# Tuning a minibinder against a Bacteroidota RNA polymerase sigma factor

A tyrosine, offering both an aromatic face and a hydrogen-bonding hydroxyl, lies at the heart of the modelled site on this Bacteroidota RNA polymerase sigma factor. All structures and binding outcomes here are computed, so experiments might show something different.

Target: MDEIYIRKVLSGDVESYRYFINTYKDMAFSVALSIVKEEHLAQDVVQDAFIKGYQSLSSFKGRAKFSTWLYRIVVHVAFNSIRHKKLEFVNLDLSDHDQAHHASVLDEIIAGERKEMINDALAILPSRESVALRLFYLEELSLDEIEEIMGWTRANAKVILHRARKNMQIVLGQLIRKSEYYG

Starting binder: MSKEEKEKLEKIIEKLVKWGRERFGDEAHSEDNLEDVGMLAKLLFIENDPDMDNFQDVWEEVKKRLKEQ

Folding the sequences together gives this model.
């Protein structure tokens, strides 16, 4: 299906690009949100990523899946967004152990539904760990695909995934204990 | 447990075993690789069985099948 619509768009059928937006917008939003942590920013990232994807569609060579190629654009836009934001706000990332921030997010999560818990947990983790978990476990991508998307070596991908898994286990345990659901 | 609940859990078990074998092959049962399969198991279980009532039984069966290959 993707190949058909790639050819249509490249031949001048601009409206066929709507297929990619409808097919991939929710996935792109989830990946972007894992990085930028705020819904409004994630919406901006998704919009920018689809614009960039349209502008560079002729550069897609078909060596990877279209989704993998699009993920790379989303990730690039998202990390550029948080780098720009850090410069504007003189940032708190240097102190990356913001316990008060985690406590505030946990309070909001307790008020929410249980099936949003995974996304709430991803919001708590550092961006590289959150996106690694999203790509590997939730989108079920291979390590090769994650390396390509993120620009990581195999060794870096394994280290970040190991750390992300351990941190996610801790955060999920905290969220389960904080909810009124203790089974 | 109802027949439908048992079938649902079996589908989760089959998915986890398949995922582990596709990612890790014969080494899927190693301690480090089981940690990865275990993370996916928790994520799937939270979405499918928020009470977590059968998680341990499902997890033990997944580990068993990965070893038996």
């Amino acid at each position: 299906m993707d190949e058909i619509y790639i050819r249509k768009v490249l031949s001048g059928d601009v409206e066929s690009y709507r297929y990619f937006i409808n097919t991939y917008k929710d996935m792109a939003f989830s990946v972007a949100l894992s990085i930028v942590k705020e819904e409004h920013l994630a919406q901006d990232v998704v919009q920018d990523a689809f614009i960039k994807g349209y502008q560079s569609l002729s550069s897609f060579k078909g060596r990877a899946k279209f989704s993998t190629w699009l993920y790379r654009i989303v990730v690039h836009v998202a990390f550029n967004s948080i780098r720009h934001k850090k410069l504007e706000f003189v940032n708190l990332d240097l102190s990356d152990h913001d316990q008060a921030h985690h406590a505030s997010v946990l309070d909001e999560i307790i008020a929410g539904e249980r099936k949003e818990m995974i996304n709430d947990a991803l919001a708590i983790l550092p961006s590289r760990e959150s996106v690694a978990l999203r790509l590997f476990y939730l989108e079920e991508l291979s390590l090769d695909e994650i390396e390509e998307i993120m620009g990581w070596t195999r060794a870096n991908a394994k280290v970040i995934l190991h750390r992300a898994r351990k941190n996610m286990q801790i955060v999920l345990g905290q969220l389960i204990r904080k909810s009124e659901y203790y089974g | 447990m109802s027949k439908e609940e048992k079938e649902k859990l079996e589908k989760i078990i089959e998915k986890l075993v398949k995922w582990g074998r596709e990612r890790f092959g014969d080494e899927a049962h190693s301690e480090d690789n089981l940690e990865d399969v275990g993370m996916l198991a928790k994520l799937l279980f939270i979405e499918n069985d928020p009470d977590m009532d059968n998680f341990q039984d499902v997890w033990e069966e997944v580990k068993k099948r990965l070893k038996e290959q």

The binder has 69 residues, so every residue numbered above 100 belongs to the target. Binder helix 2 lies across Tyr137, reaching Arg165 on one side and Ile118 and Leu172 on the other, while helix 1 meets Phe136 and Glu140. Each round modifies the current lead, the best design so far.

## Round 1: K15N

K15N makes predicted binding weaker. Lys15 on helix 1 forms a salt bridge with target Glu140, which the shorter, neutral asparagine presumably cannot replace. The variant has no reliable pose, and the starting design stays.

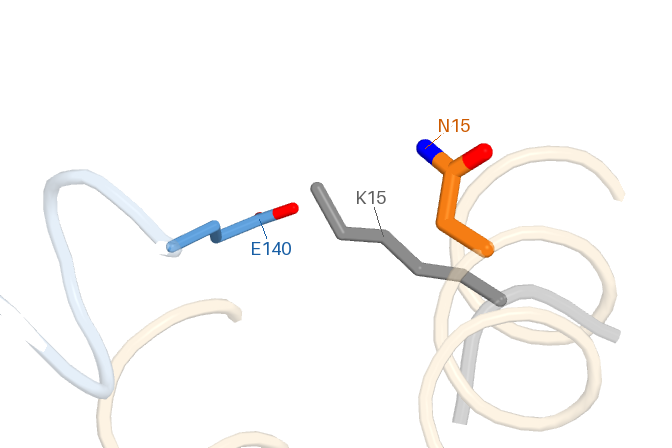
K15N beside target Glu140, with the old side chain gray, the new one orange and target residues blue. In every panel, a dashed line is a polar contact in that particular model; the text counts only contacts that most of the models share.

## Round 2: M39L and K42R

Predicted binding by the M39L/K42R variant trails that of the current lead. On helix 2, Met39 nestles among target Tyr137, Arg165, Met168 and Gln169, while Lys42 grazes Gln169. The new complex is too uncertain to interpret, and both substitutions are dropped.

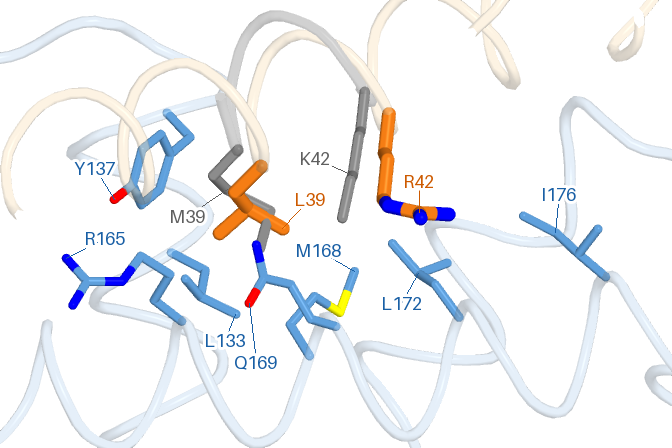
M39L and K42R with target residues including Tyr137, Arg165, Met168 and Gln169.

## Round 3: K15H and I46L

So here's the deal with the K15H/I46L variant: it is predicted to bind the target better. His15 trades the salt bridge to Glu140 for a hydrogen bond. Leu46 on helix 2 keeps isoleucine's hydrophobic contacts with Ile118 and Leu172 and also reaches Arg114. Either change could explain the gain, and both carry forward.

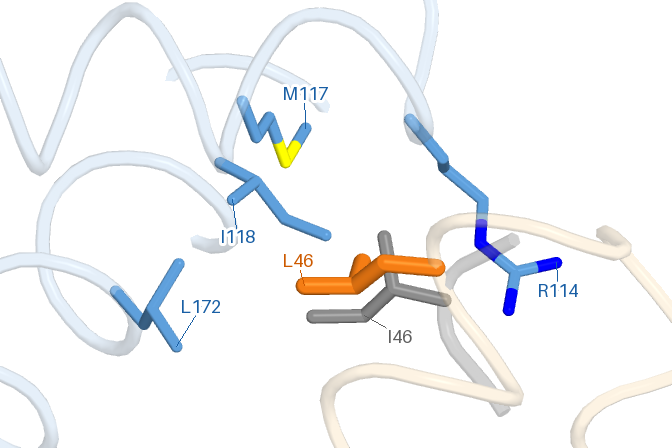
I46L among target Arg114, Met117, Ile118 and Leu172.

## Round 4: R23V

R23V likely disfavors complex formation, by a large computed margin. Arg23 on helix 1 hydrogen-bonds to the backbone of target Glu140, whereas the variant cannot be placed with confidence. A branched, nonpolar side chain may suit this polar edge poorly. Arg23 stays.

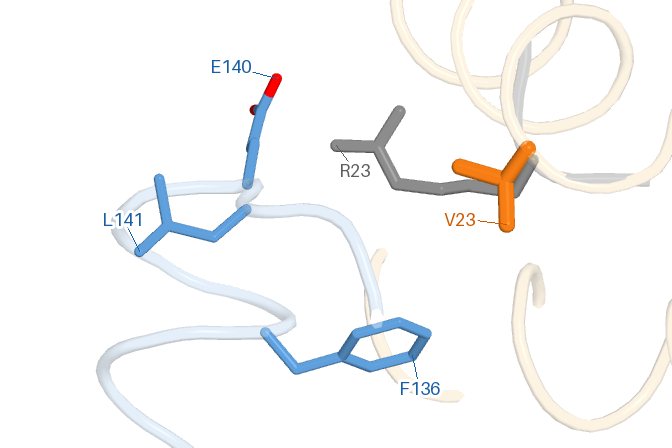
R23V laid onto the earlier design's pose, near target Phe136, Glu140 and Leu141.

## Round 5: R23N and L40F

Together, R23N and L40F make modelled binding stronger. Asn23 gives up the bond to the Glu140 backbone and only brushes Phe136, Leu141 and Ser142. On helix 2, Phe40 extends leucine's contact with Tyr137 to Glu140. The broader ring may offset the lost bond, though neither substitution is tested alone. Both are kept.

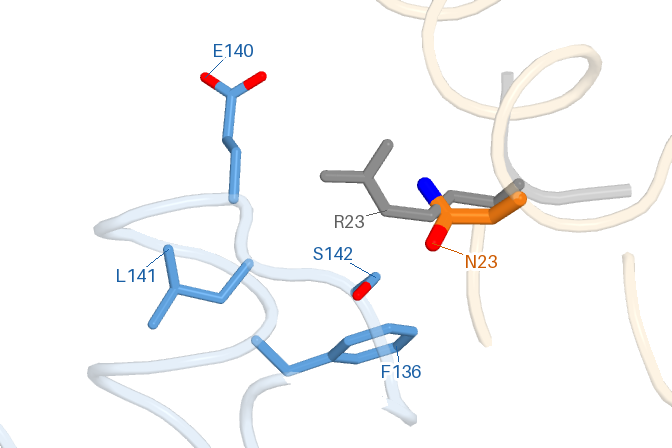
R23N near target Phe136, Glu140, Leu141 and Ser142.

## Round 6: M39L and K42L

Computed binding by the M39L/K42L variant falls far behind that of the current lead. The pair alters Met39's fit against Tyr137 and its neighbors and removes the lysine near Gln169. Without a dependable pose the cause remains open, and neither is retained.

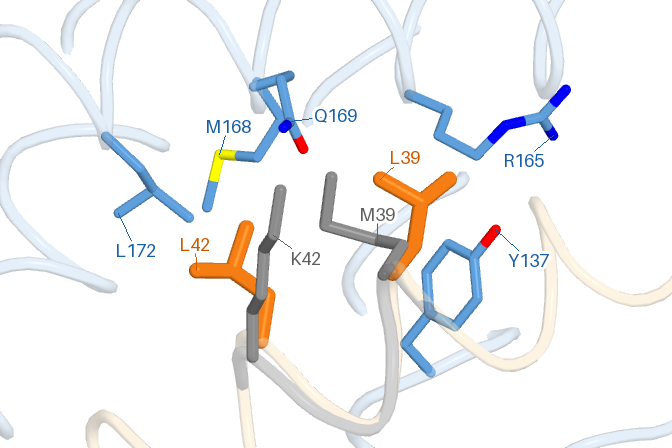
M39L and K42L overlaid on the earlier pose, with target Tyr137, Arg165, Met168, Gln169 and Leu172.

## Round 7: M52L

The M52L variant is expected to bind the target about the same. On helix 3, leucine rests against target Arg114 as methionine does. Binder Phe45 loses its backbone hydrogen bond to that arginine at no apparent cost. The current lead keeps Met52.

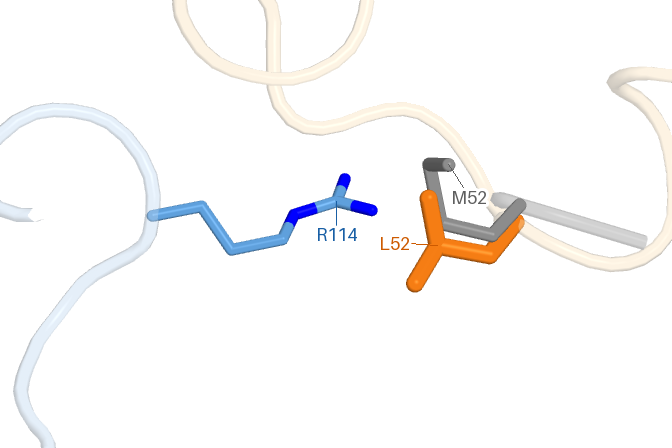
M52L beside target Arg114.

## Round 8: P50A

P50A is predicted to favor complex formation. This binder loop position hydrogen-bonds through its backbone to Arg114 both before and after, so the contacts do not explain the gain. Removing proline's ring may let the loop relax. Ala50 is adopted.

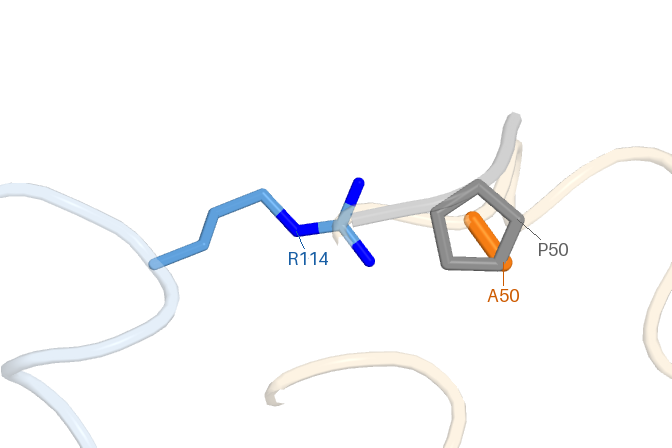
P50A beside target Arg114.

## Round 9: F45L and M52E

F45L with M52E makes predicted binding weaker. Phe45 on helix 2 and Met52 both lose their light contact with Arg114, and binder Asp49 loses its salt bridge to it. Glu52 also sits near target Glu180, where like charges may repel. The pair is discarded.

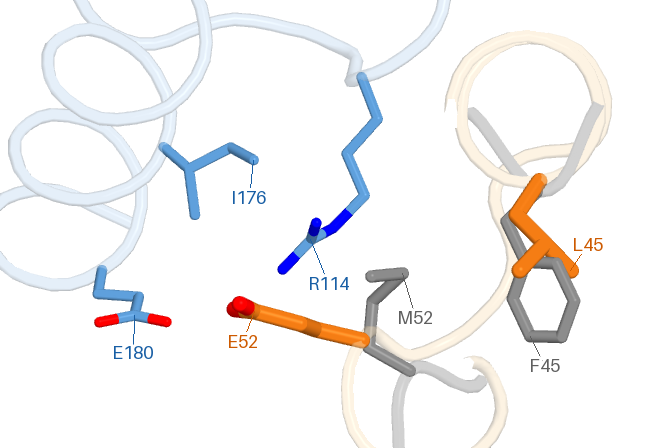
F45L and M52E with target Arg114, Ile176 and Glu180.

## Round 10: E35Q

Modelled binding by the E35Q variant trails the current lead by a wide margin. Glu35 on helix 2 lies against target Arg165 in a salt bridge, while glutamine merely skims Arg165 and Gln169. The side chains are similar in size, which points to charge as the cause. Glu35 stays.

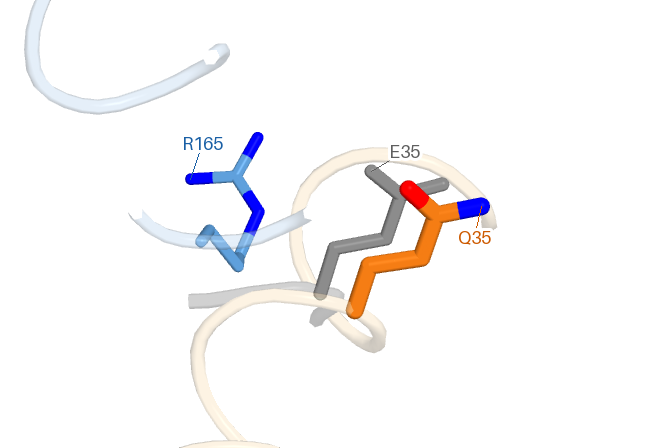
E35Q beside target Arg165.

## Round 11: F24V

Here's the deal with the F24V variant: it is predicted to bind far worse. Phe24 on helix 1 only grazes target Phe136, and valine makes no lasting target contact. Binder His15 also stops packing against Glu140, suggesting that the large ring helps position helix 1. Phe24 remains.

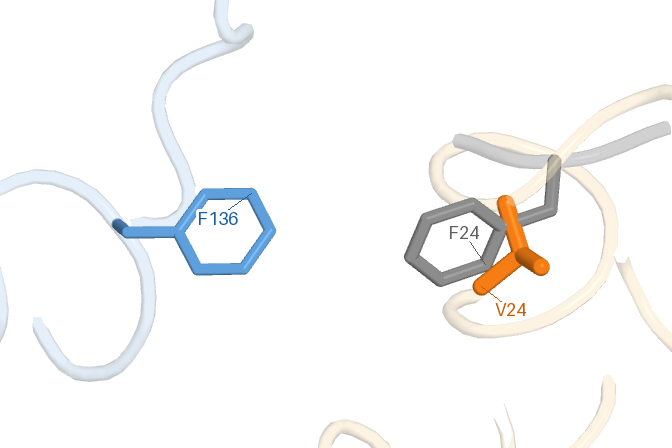
F24V near target Phe136.

## Round 12: D36I and M39E

D36I with M39E is expected to strongly disfavor complex formation. Asp36 on helix 2 hydrogen-bonds to Tyr137 and pairs with Arg165, which an isoleucine side chain cannot do. Glu39 would put a charge in methionine's largely nonpolar seat. Either may hurt, but no trustworthy pose emerges, and both are dropped.

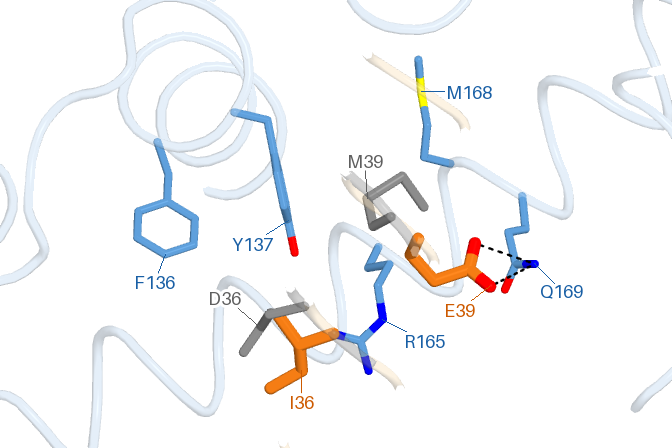
D36I and M39E with target Phe136, Tyr137, Arg165, Met168 and Gln169.

## Round 13: F45E

F45E makes computed binding weaker. Glutamate turns a glancing contact with target Arg114 into a salt bridge. However, binder Ala50 loses its backbone bond to that arginine, and the positive Lys42 now lies close to it. These costs seem to outweigh the new pairing, and Phe45 stays.

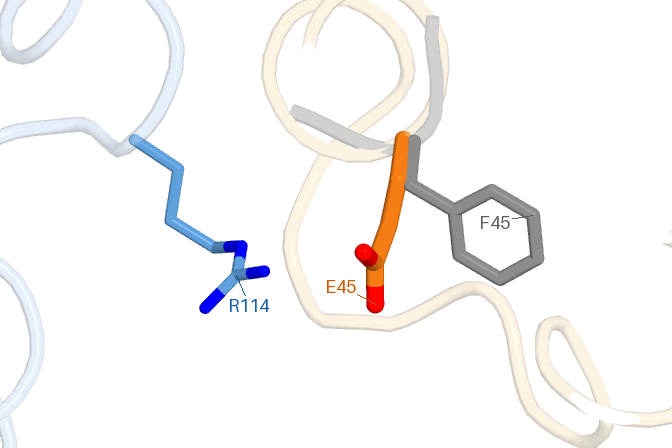
F45E beside target Arg114.

## Round 14: D36A

Predicted binding by the D36A variant surpasses that of the current lead. Alanine forfeits the salt bridge to Arg165 but packs against that residue, and its backbone supplies a hydrogen bond to Tyr137. A small side chain may fit more snugly and avoid the cost of stripping water from a carboxylate. Ala36 carries forward.

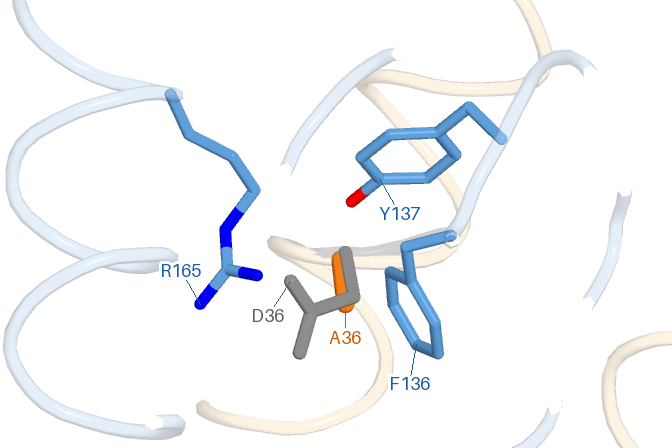
D36A with target Phe136, Tyr137 and Arg165.

## Round 15: K11R and L16A

The K11R/L16A variant is modelled to bind the target much worse. Neither helix 1 position holds a lasting target contact before or after, yet the Ala36 bond to Tyr137 and the Asp49 bridge to Arg114 disappear. Shrinking Leu16 may loosen the binder's fold, though K11R could contribute. Neither is kept.

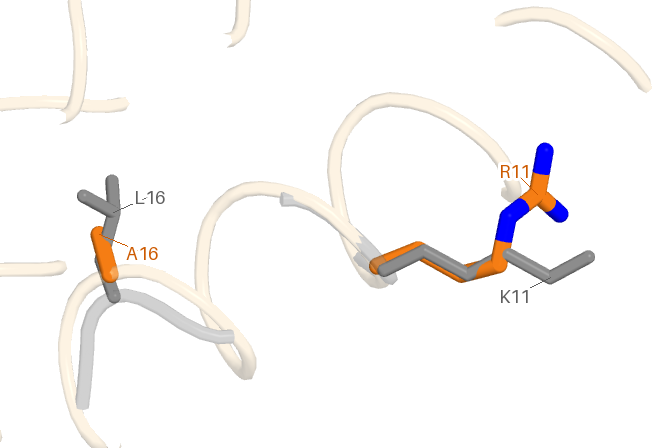
K11R and L16A, with no target residue close enough to draw.

## Round 16: M39L and A50I

M39L with A50I is predicted to disfavor complex formation. Leu39 touches the same target residues as methionine, while Ile50 loses the backbone bond to Arg114. That loss is a plausible cause, but M39L also appears in earlier setbacks and cannot be cleared. The current lead is unchanged.

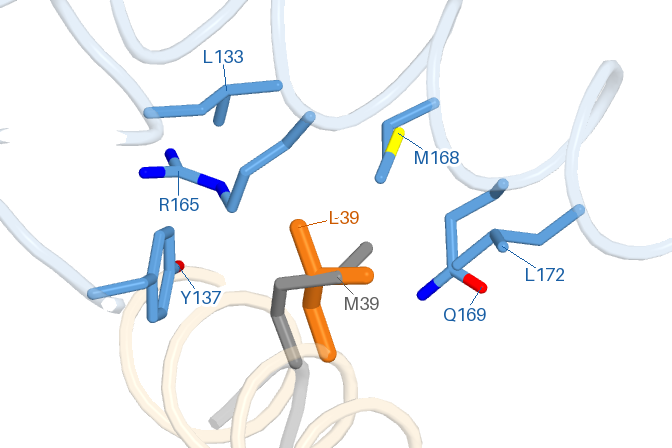
M39L among target Leu133, Tyr137, Arg165, Met168, Gln169 and Leu172.

## Round 17: F40V and K42L

F40V and K42L together make predicted binding far weaker. In the current lead, Phe40 covers Tyr137 and Glu140, and Lys42 now hydrogen-bonds to Gln169. Valine probably covers less and a leucine side chain cannot make that bond, although the variant's pose is unresolved. Both are discarded.

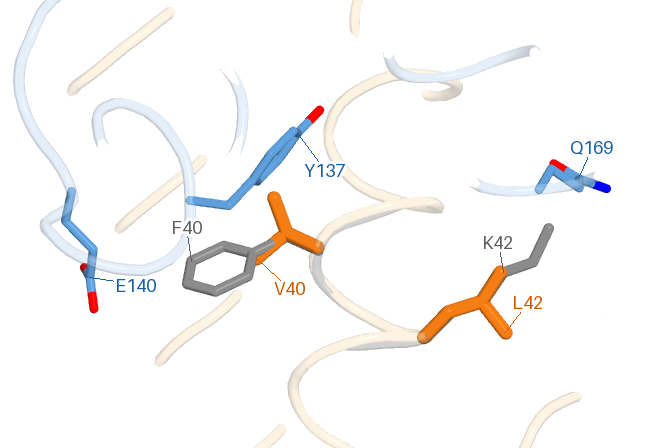
F40V and K42L overlaid on the earlier pose, with target Tyr137, Glu140 and Gln169.

## The design with K15H, R23N, D36A, L40F, I46L and P50A

The best design overall comes from round 14 and is predicted to bind far better than the start, with a confidently modelled interface.

Final binder: MSKEEKEKLEKIIEHLVKWGRENFGDEAHSEDNLEAVGMFAKLLFLENDADMDNFQDVWEEVKKRLKEQ

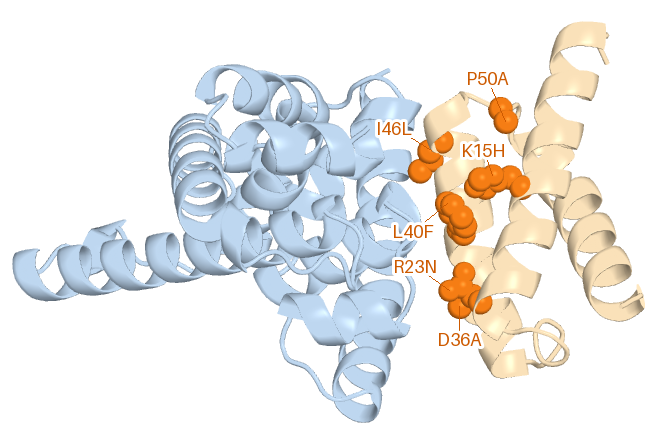
The final complex, with the target pale blue, the binder pale orange and side chains that differ from the start as orange spheres.

## What this target wants

The predictions favor hydrophobic cover for target Tyr137, supplied by binder Trp19, Met39, Phe40 and Leu43, with a small alanine at position 36. Leu46 extends the packing to Ile118 and Leu172. Methionine is the safer choice at 39, although it is never replaced alone.

Around this center, they favor polar partners: His15 for Glu140, Lys42 for Gln169, and Asp49 and the Ala50 backbone for Arg114. Asparagine is acceptable at 23 alongside Phe40. A negative charge at 35 appears valuable, though its bridge to Arg165 is not among the final contacts.

The models argue against asparagine at 15, valine at 23 and glutamate at 45. Paired substitutions raise more tentative warnings about acids at 39 or 52 and isoleucine at 36 or 50. The predictions also favor keeping bulk at Phe24 and possibly Leu16, which may support the interface from within the binder.